# Reshaping a minibinder for an Ead/Ea22-like protein

A histidine sits between a leucine and an isoleucine on one helix of our target, an Ead/Ea22-like family protein from Sinorhizobium sojae. Around it lies a helical surface that mixes hydrophobic and acidic side chains. Every structure and outcome here is computed by a prediction model, and none has been tested experimentally.

Target sequence: MVTLEEKDAEIERLTQAVALARSTAREELFPEMSSRIKAEREQARRAALLEALTEAEMIGNRYLDSEPDRGHGALDVAHALIAKLEADQC

Starting binder, 76 residues: SSENILRAFRQALDMLERDPDVSPEDVREARRRYESYEKGDQTREAAEELVELIARIGKSPRMKDKVRLIRVMIRS

A model of the two together, with the target as the first chain:
Amino acid sequence: MVTLEEKDAEIERLTQAVALARSTAREELFPEMSSRIKAEREQARRAALLEALTEAEMIGNRYLDSEPDRGHGALDVAHALIAKLEADQC
Amino acid sequence: SSENILRAFRQALDMLERDPDVSPEDVREARRRYESYEKGDQTREAAEELVELIARIGKSPRMKDKVRLIRVMIRS
């Protein structure tokens, strides 16, 4: 015959085991998910910078002759973006 | 994207062709290598080889900026 005290003790042990299992699973899953999310965000950031670079370089080259201040301004932006992307690749 | 890299290579080749310090023979070689790249597997290694060929041929400051742009595209 299982006493109420033995039943309460078993419930407490199982409760602690479930809490430990949940904590262990979260720790193993959270670092992996966090790393993957960070990588995806970095790739999206790089893709956006590359698109901005492409546009700035196109605008700069289009206007170098007809509107030199506009052309050089856009190329300055393009060169800053190149430098930023190069630094990220190191 | 691969389309942006191909466009950037074509622009670099046009710049080489207009550069009076670049021999027509070097331009023909670069265009031949580009055609092989365009029709082939377009691997990162092949793109690196092509951009380095272009960098050896073209020395102007504007070409150096274009080469840097192509490199960041390839490595992204």
């Amino acid at each position: 015959m299982v006493t109420l005290e033995e039943k309460d003790a078993e419930i407490e042990r199982l409760t602690q085991a479930v809490a430990l299992a949940r904590s262990t699973a979260r720790e193993e899953l959270f670092p992996e998910m966090s790393s993957r999310i960070k990588a995806e965000r970095e790739q999206a950031r790089r893709a956006a910078l590359l698109e901005a670079l492409t546009e700035a370089e196109m605008i700069g080259n289009r206007y170098l002759d007809s509107e030199p201040d506009r052309g050089h301004g856009a190329l300055d932006v393009a060169h800053a973006l190149i430098a930023k992307l190069e630094a990220d690749q190191c | 994207s691969s389309e942006n890299i191909l466009r950037a290579f074509r622009q670099a080749l046009d710049m080489l062709e207009r550069d009076p310090d670049v021999s027509p023979e070097d331009v023909r070689e670069a265009r031949r290598r580009y055609e092989s790249y365009e029709k082939g597997d377009q691997t990162r290694e092949a793109a690196e080889e092509l951009v380095e060929l272009i960098a050896r041929i073209g020395k102007s400051p504007r070409m150096k900026d274009k080469v840097r742009l192509i490199r960041v595209m390839i490595r992204s």

The binder initially meets the target mainly through its own helix 4, using D65, K66, R68, L69 and V72. A script picks the substitutions, always in the binder. Each new design is compared with the working design, the best one so far.

## N4D and L69Q

Binder N4, in helix 1, grazes target T54. Binder L69 rests against target L53 and E57.

Q: True or false: N4D with L69Q is predicted to cost the binder some binding.

A: True, so the pair is dropped. D4 makes no lasting contact, and Q69 keeps only target L53. A polar amide may suit this partly hydrophobic spot poorly, though either substitution could be responsible.

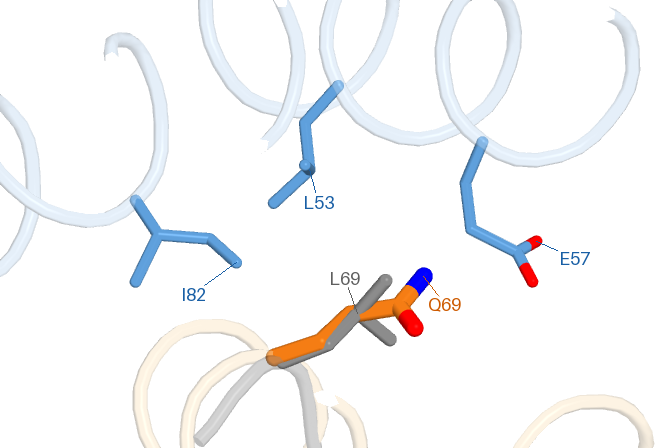
L69Q near target L53, E57 and I82, with the old side chain in gray, the new one in orange and target residues in blue. In every panel, a dashed line is a polar contact in that particular model; the text counts only contacts that most of the models share.

## D41P and A46G

Neither D41, in a binder loop, nor A46, in helix 3, has a stable contact with the target.

Q: Would you expect D41P with A46G to help this binder engage the target?

A: No, predicted engagement is about the same, and the working design stands. Both new residues also stay clear of the target, which probably explains the indifference.

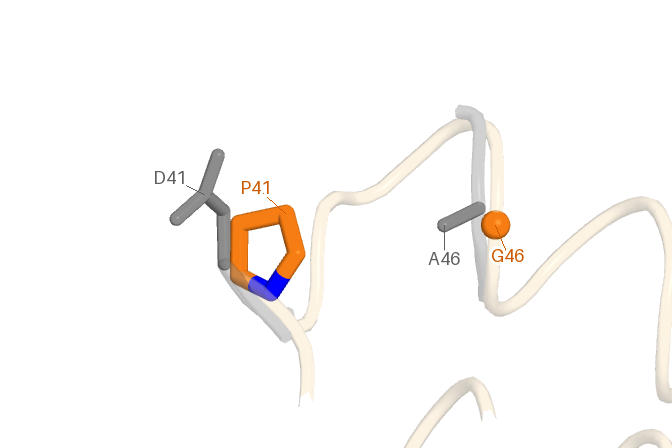
D41P and A46G, with no target residue near enough to draw.

## Q11N and M73K

Binder Q11, in helix 1, brushes target E57. Binder M73, in helix 4, lightly touches target L50 and T54.

Q: How do Q11N and M73K affect predicted affinity?

A: It falls sharply, and neither is kept. N11 has no persistent contact, while K73 forms a salt bridge with target E57. That bridge may be poor compensation for losing a hydrophobic side chain beside target L50.

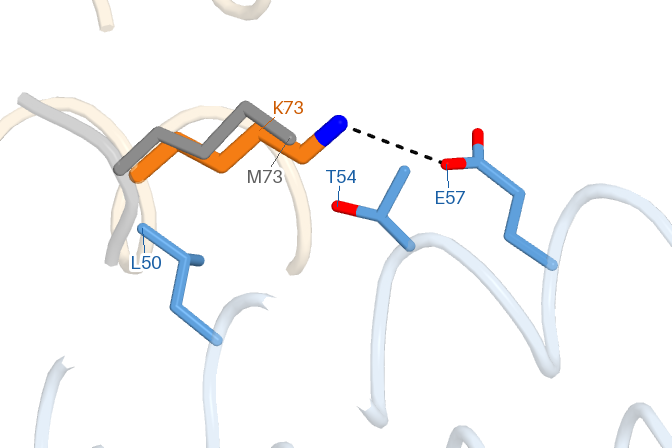
M73K with target L50, T54 and E57.

## D65Y and V72A

Binder D65 lies against target H79 and hydrogen-bonds to it. Binder V72 touches target L85 and makes a backbone hydrogen bond to Q89.

Q: Is the D65Y, V72A variant predicted to be the better binder?

A: No, it is predicted to be far worse and is discarded. The model cannot place it reliably. Tyrosine may crowd the histidine and alanine may leave a gap, but the effects cannot be separated.

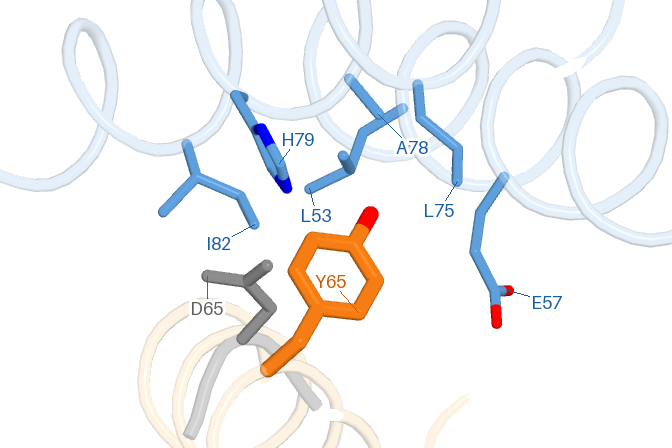
D65Y among target L75, A78, H79 and I82.

## M73S

Binder M73 has only its light contact with target L50 and T54.

Q: Does modelled binding get worse or better with M73S?

A: Much worse, most likely, so M73 stays. No dependable bound arrangement emerges. The methionine's slight contacts do not explain so large a loss. Given the lysine result too, its hydrophobic bulk may support the interface or the binder's own fold.

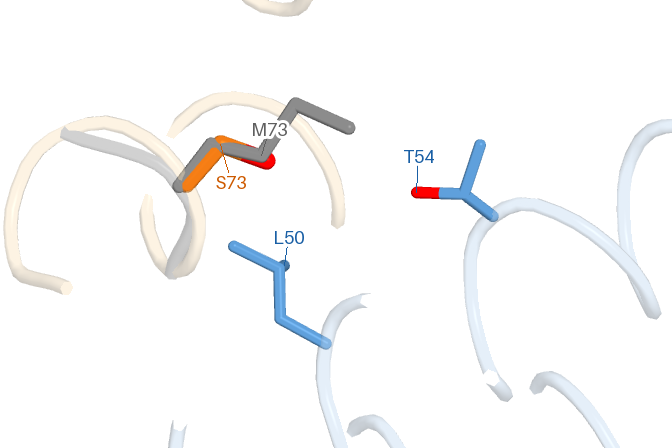
M73S beside target L50 and T54.

## R68N and L69M

Binder R68 leans on target I82 and forms a salt bridge with E86. Binder L69 contacts target L53 and E57.

Q: True or false: R68N with L69M would weaken predicted binding.

A: True, and by a lot, so both are set aside. The binder's placement becomes uncertain. Asparagine lacks arginine's reach and charge, a plausible cause, although M69 may contribute.

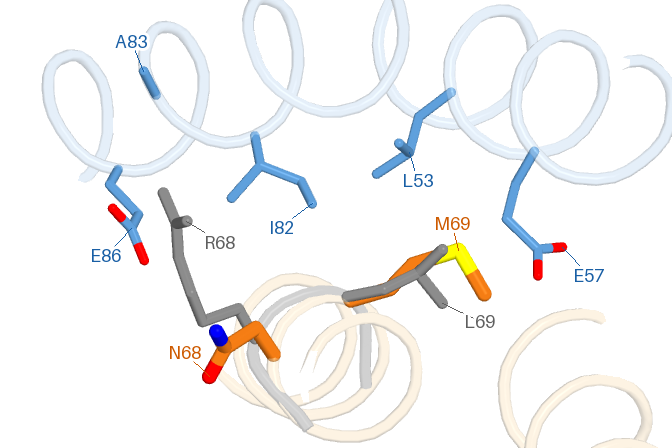
R68N and L69M near target L53, E57, I82 and E86.

## L69A and V72L

Binder L69 sits against target L53 and E57. About a helical turn away, binder V72 meets target L85 and Q89.

Q: Would you expect L69A with V72L to help engagement?

A: Yes, the model says it should, and this becomes the working design. A69 nestles against target L53 and I82, while L72 spans I82, L85 and E86. Binder D65 now reaches target I82 too. Shrinking one side chain while extending the other may seat the helix more snugly, so the credit belongs to the pair.

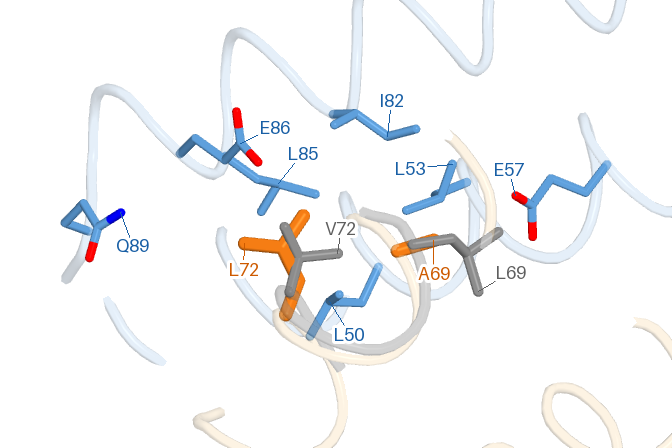
L69A and V72L facing target L53, I82, L85 and E86.

## Q11S and L72K

Binder Q11 skims target E57 and M58. Binder L72 covers target I82, L85 and E86.

Q: What do Q11S and L72K do to computed affinity?

A: It drops steeply, and both are left behind. The model finds no convincing complex. Placing a charge against target I82 and L85 seems the likelier problem, but S11 is not tested alone.

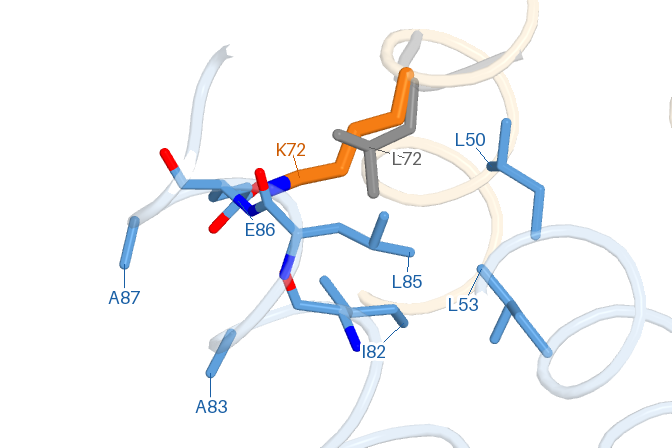
L72K, laid onto the working design's pose, near target I82, L85 and E86.

## R68M and A69K

Binder R68 touches target I82 and pairs with E86. Binder A69 fits against target L53 and I82.

Q: Is the R68M, A69K variant predicted to bind better?

A: No, far worse, so the working design is unchanged. M68 keeps both neighbors but loses the salt bridge. K69 touches target L53, hydrogen-bonds to T54 and forms a salt bridge with E57. Meanwhile, binder L72 loses target I82 and E86, suggesting that the new polar contacts come at the expense of close packing.

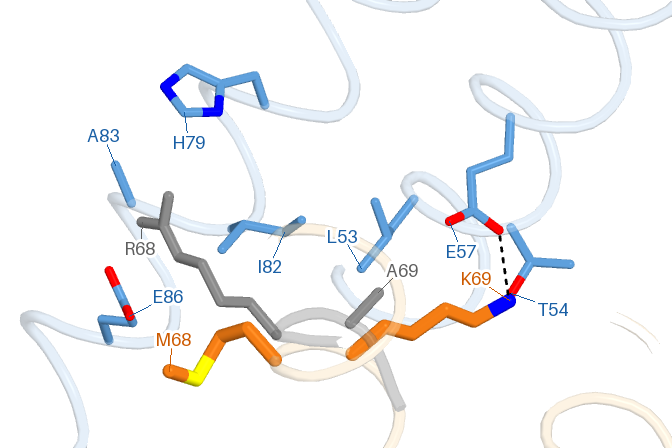
R68M and A69K with target L53, T54, E57, I82 and E86.

## A69V

Binder A69 occupies the space beside target L53 and I82.

Q: Can you tell whether predicted binding gets worse or better with A69V?

A: Worse, most likely, and alanine stays. V69 touches the same residues, but binder D65 loses target I82. With leucine at binder position 72, even valine's modest extra bulk may hold the helix away.

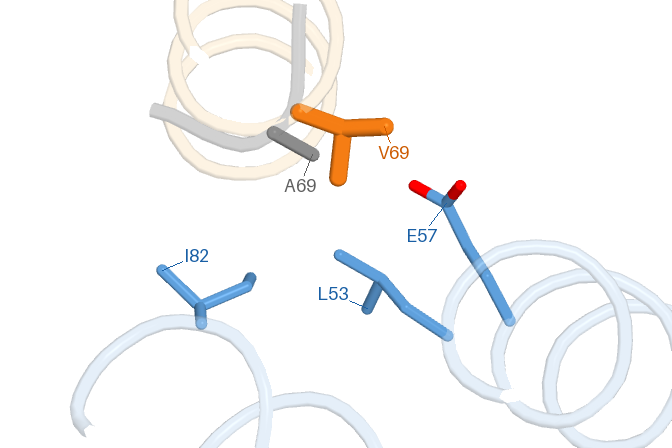
A69V near target L53, E57 and I82.

## D65H

Binder D65 hydrogen-bonds to target H79 and rests against both H79 and I82.

Q: True or false: D65H is expected to cost some binding.

A: True, so it is not adopted. H65 makes the same contacts, which leaves the loss unexplained by contacts alone. Aspartate's charge or compact shape may suit the target histidine better.

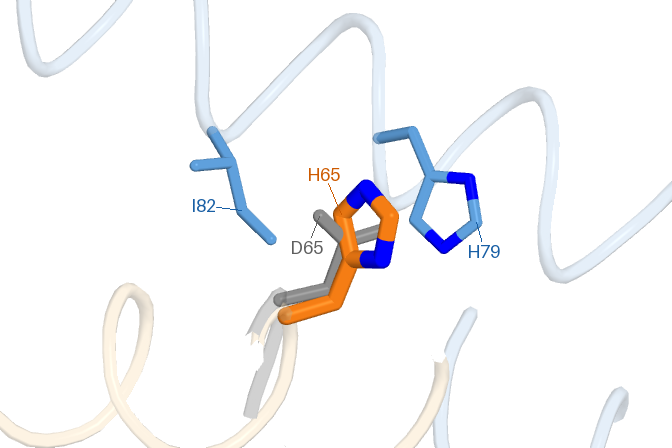
D65H with target H79 and I82.

## D65N and L72F

Binder D65 engages target H79 and I82, while binder L72 lies across target I82, L85 and E86.

Q: Would you expect D65N with L72F to help the binder engage?

A: No, the pair is predicted to hinder engagement severely and is dropped. There is no trustworthy placement to inspect. The lost charge, the bulky ring or both could be responsible.

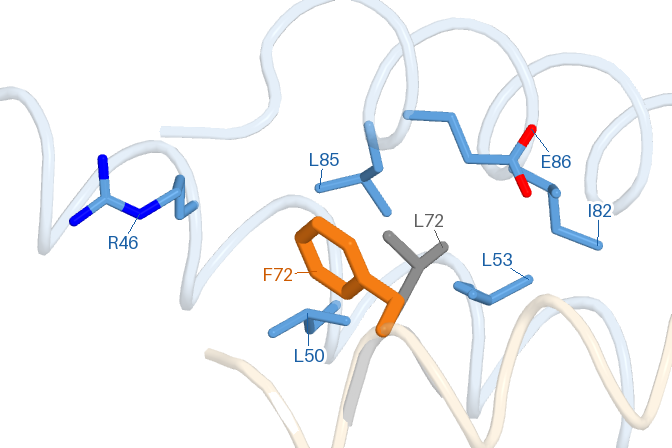
L72F, overlaid on the working design's pose, near target L50, L53, I82 and L85.

## Q11N and E17A

Binder Q11 makes glancing contact with target E57 and M58. Binder E17, also in helix 1, has no regular partner on the target.

Q: What is the effect of Q11N with E17A on predicted affinity?

A: It increases, and both substitutions join the working design. N11 hydrogen-bonds to target N61, A17 stays out of contact, and binder R62 gains a salt bridge with target D76. Removing a negative charge may also help near this acidic surface. Q11N fared badly alongside M73K in the starting binder, so its context seems to matter.

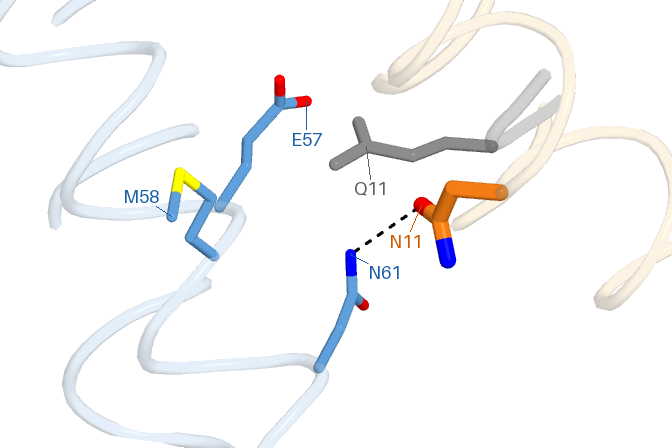
Q11N beside target E57, M58 and N61.

## D65Q

Binder D65 still holds its hydrogen bond to target H79 and its contact with I82.

Q: Is the D65Q variant predicted to be the better binder?

A: No, it is predicted worse, and D65 remains. Q65 still touches target H79 and I82 but hydrogen-bonds to the backbone of L75 instead. Binder R62 leaves target H72, L75 and D76 for N61 and L64. As with histidine, a larger residue without the negative charge seems a poorer match.

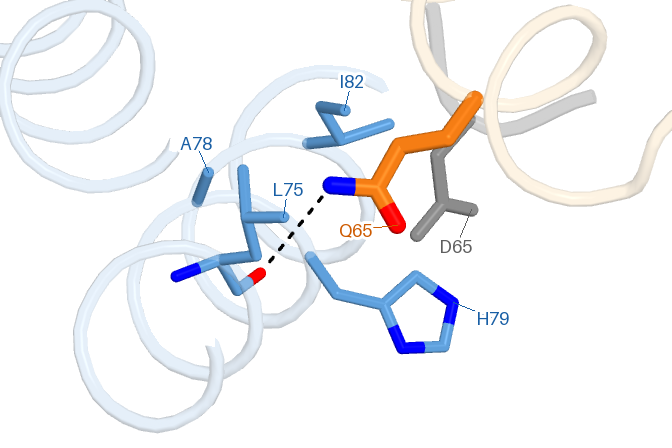
Target L75, A78, H79 and I82 around D65Q.

## N11L and R62K

Binder N11 hydrogen-bonds to target N61. Binder R62, in helix 4, hydrogen-bonds to target H72, lies along L75 and forms a salt bridge with D76.

Q: Does computed binding get worse or better with N11L and R62K?

A: Far worse, most likely, so neither is retained. L11 touches target E57, M58 and N61 without the hydrogen bond, and K62 touches only L64 and L75. Binder M15 and K66 gain contacts, but binder D65 loses its packing against target H79. Extra surface contact apparently cannot replace the specific polar bonds.

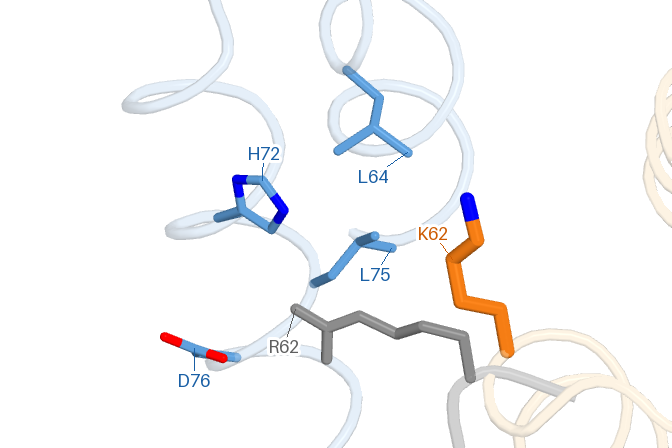
R62K near target L64, H72, L75 and D76.

## A8L

Binder A8, in helix 1, makes no sustained contact with the target.

Q: True or false: A8L would cost the binder some predicted binding.

A: False, it gains a great deal and becomes the working design. L8 reaches target T54, E57 and M58. Binder N4 now touches target T54 and hydrogen-bonds to E51, and binder R7 forms a salt bridge with target E55, though binder N11 gives up its earlier hydrogen bond to target N61. Leucine probably fills empty space and anchors helix 1.

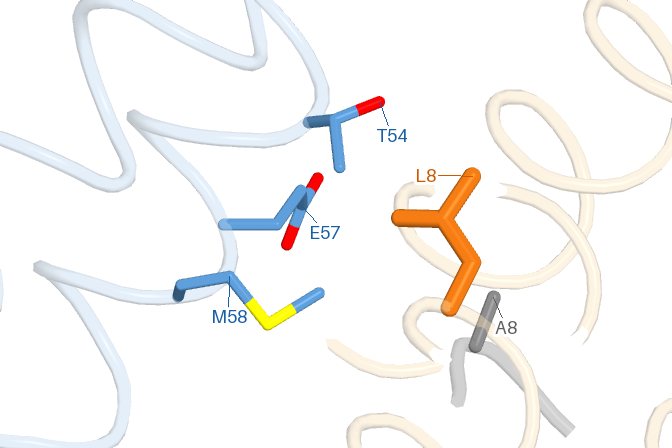
A8L against target T54, E57 and M58.

## The overall best design

The best design carries A8L, Q11N, E17A, L69A and V72L. It is predicted to bind far better than the starting binder, and its interface is modelled with confidence.

Final sequence: SSENILRLFRNALDMLARDPDVSPEDVREARRRYESYEKGDQTREAAEELVELIARIGKSPRMKDKVRAIRLMIRS

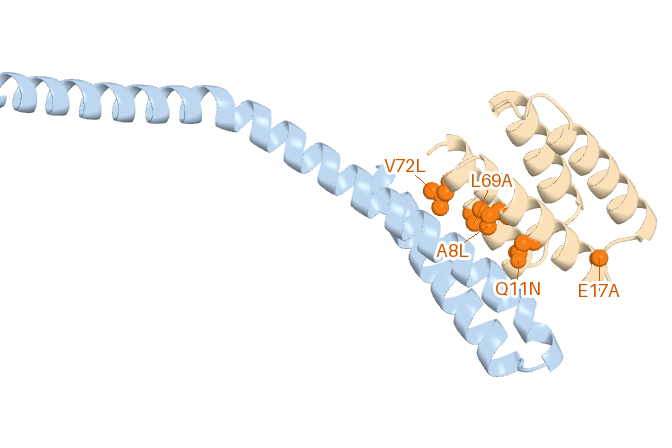
The final complex, with the target in pale blue, the binder in pale orange and side chains that differ from the start as orange spheres.

## What this target wants

The predictions favor a closely fitted hydrophobic core on binder helix 4. That means a small alanine at 69 against target L53 and I82, leucine at 72 against target I82 and L85, and methionine at 73 beside target L50.

Around that core, they favor keeping the charged partners. Binder D65 meets target H79, and binder R62, K66 and R68 pair with target D76, E57 and E86, respectively.

On helix 1, the clearest predicted gain comes from leucine at 8, against target T54, E57 and M58. Binder N4, R7, N11 and R18 supply polar links to target E51, E55, the E57 backbone and D65, respectively, while binder M15 touches target L64.

The predictions argue against replacing binder D65, enlarging A69 or making position 73 polar. Designs that replace R62 or R68, or put lysine or phenylalanine at 72, also fare badly, though each carries a second substitution. Above all, they discourage trading a close fit for a new salt bridge.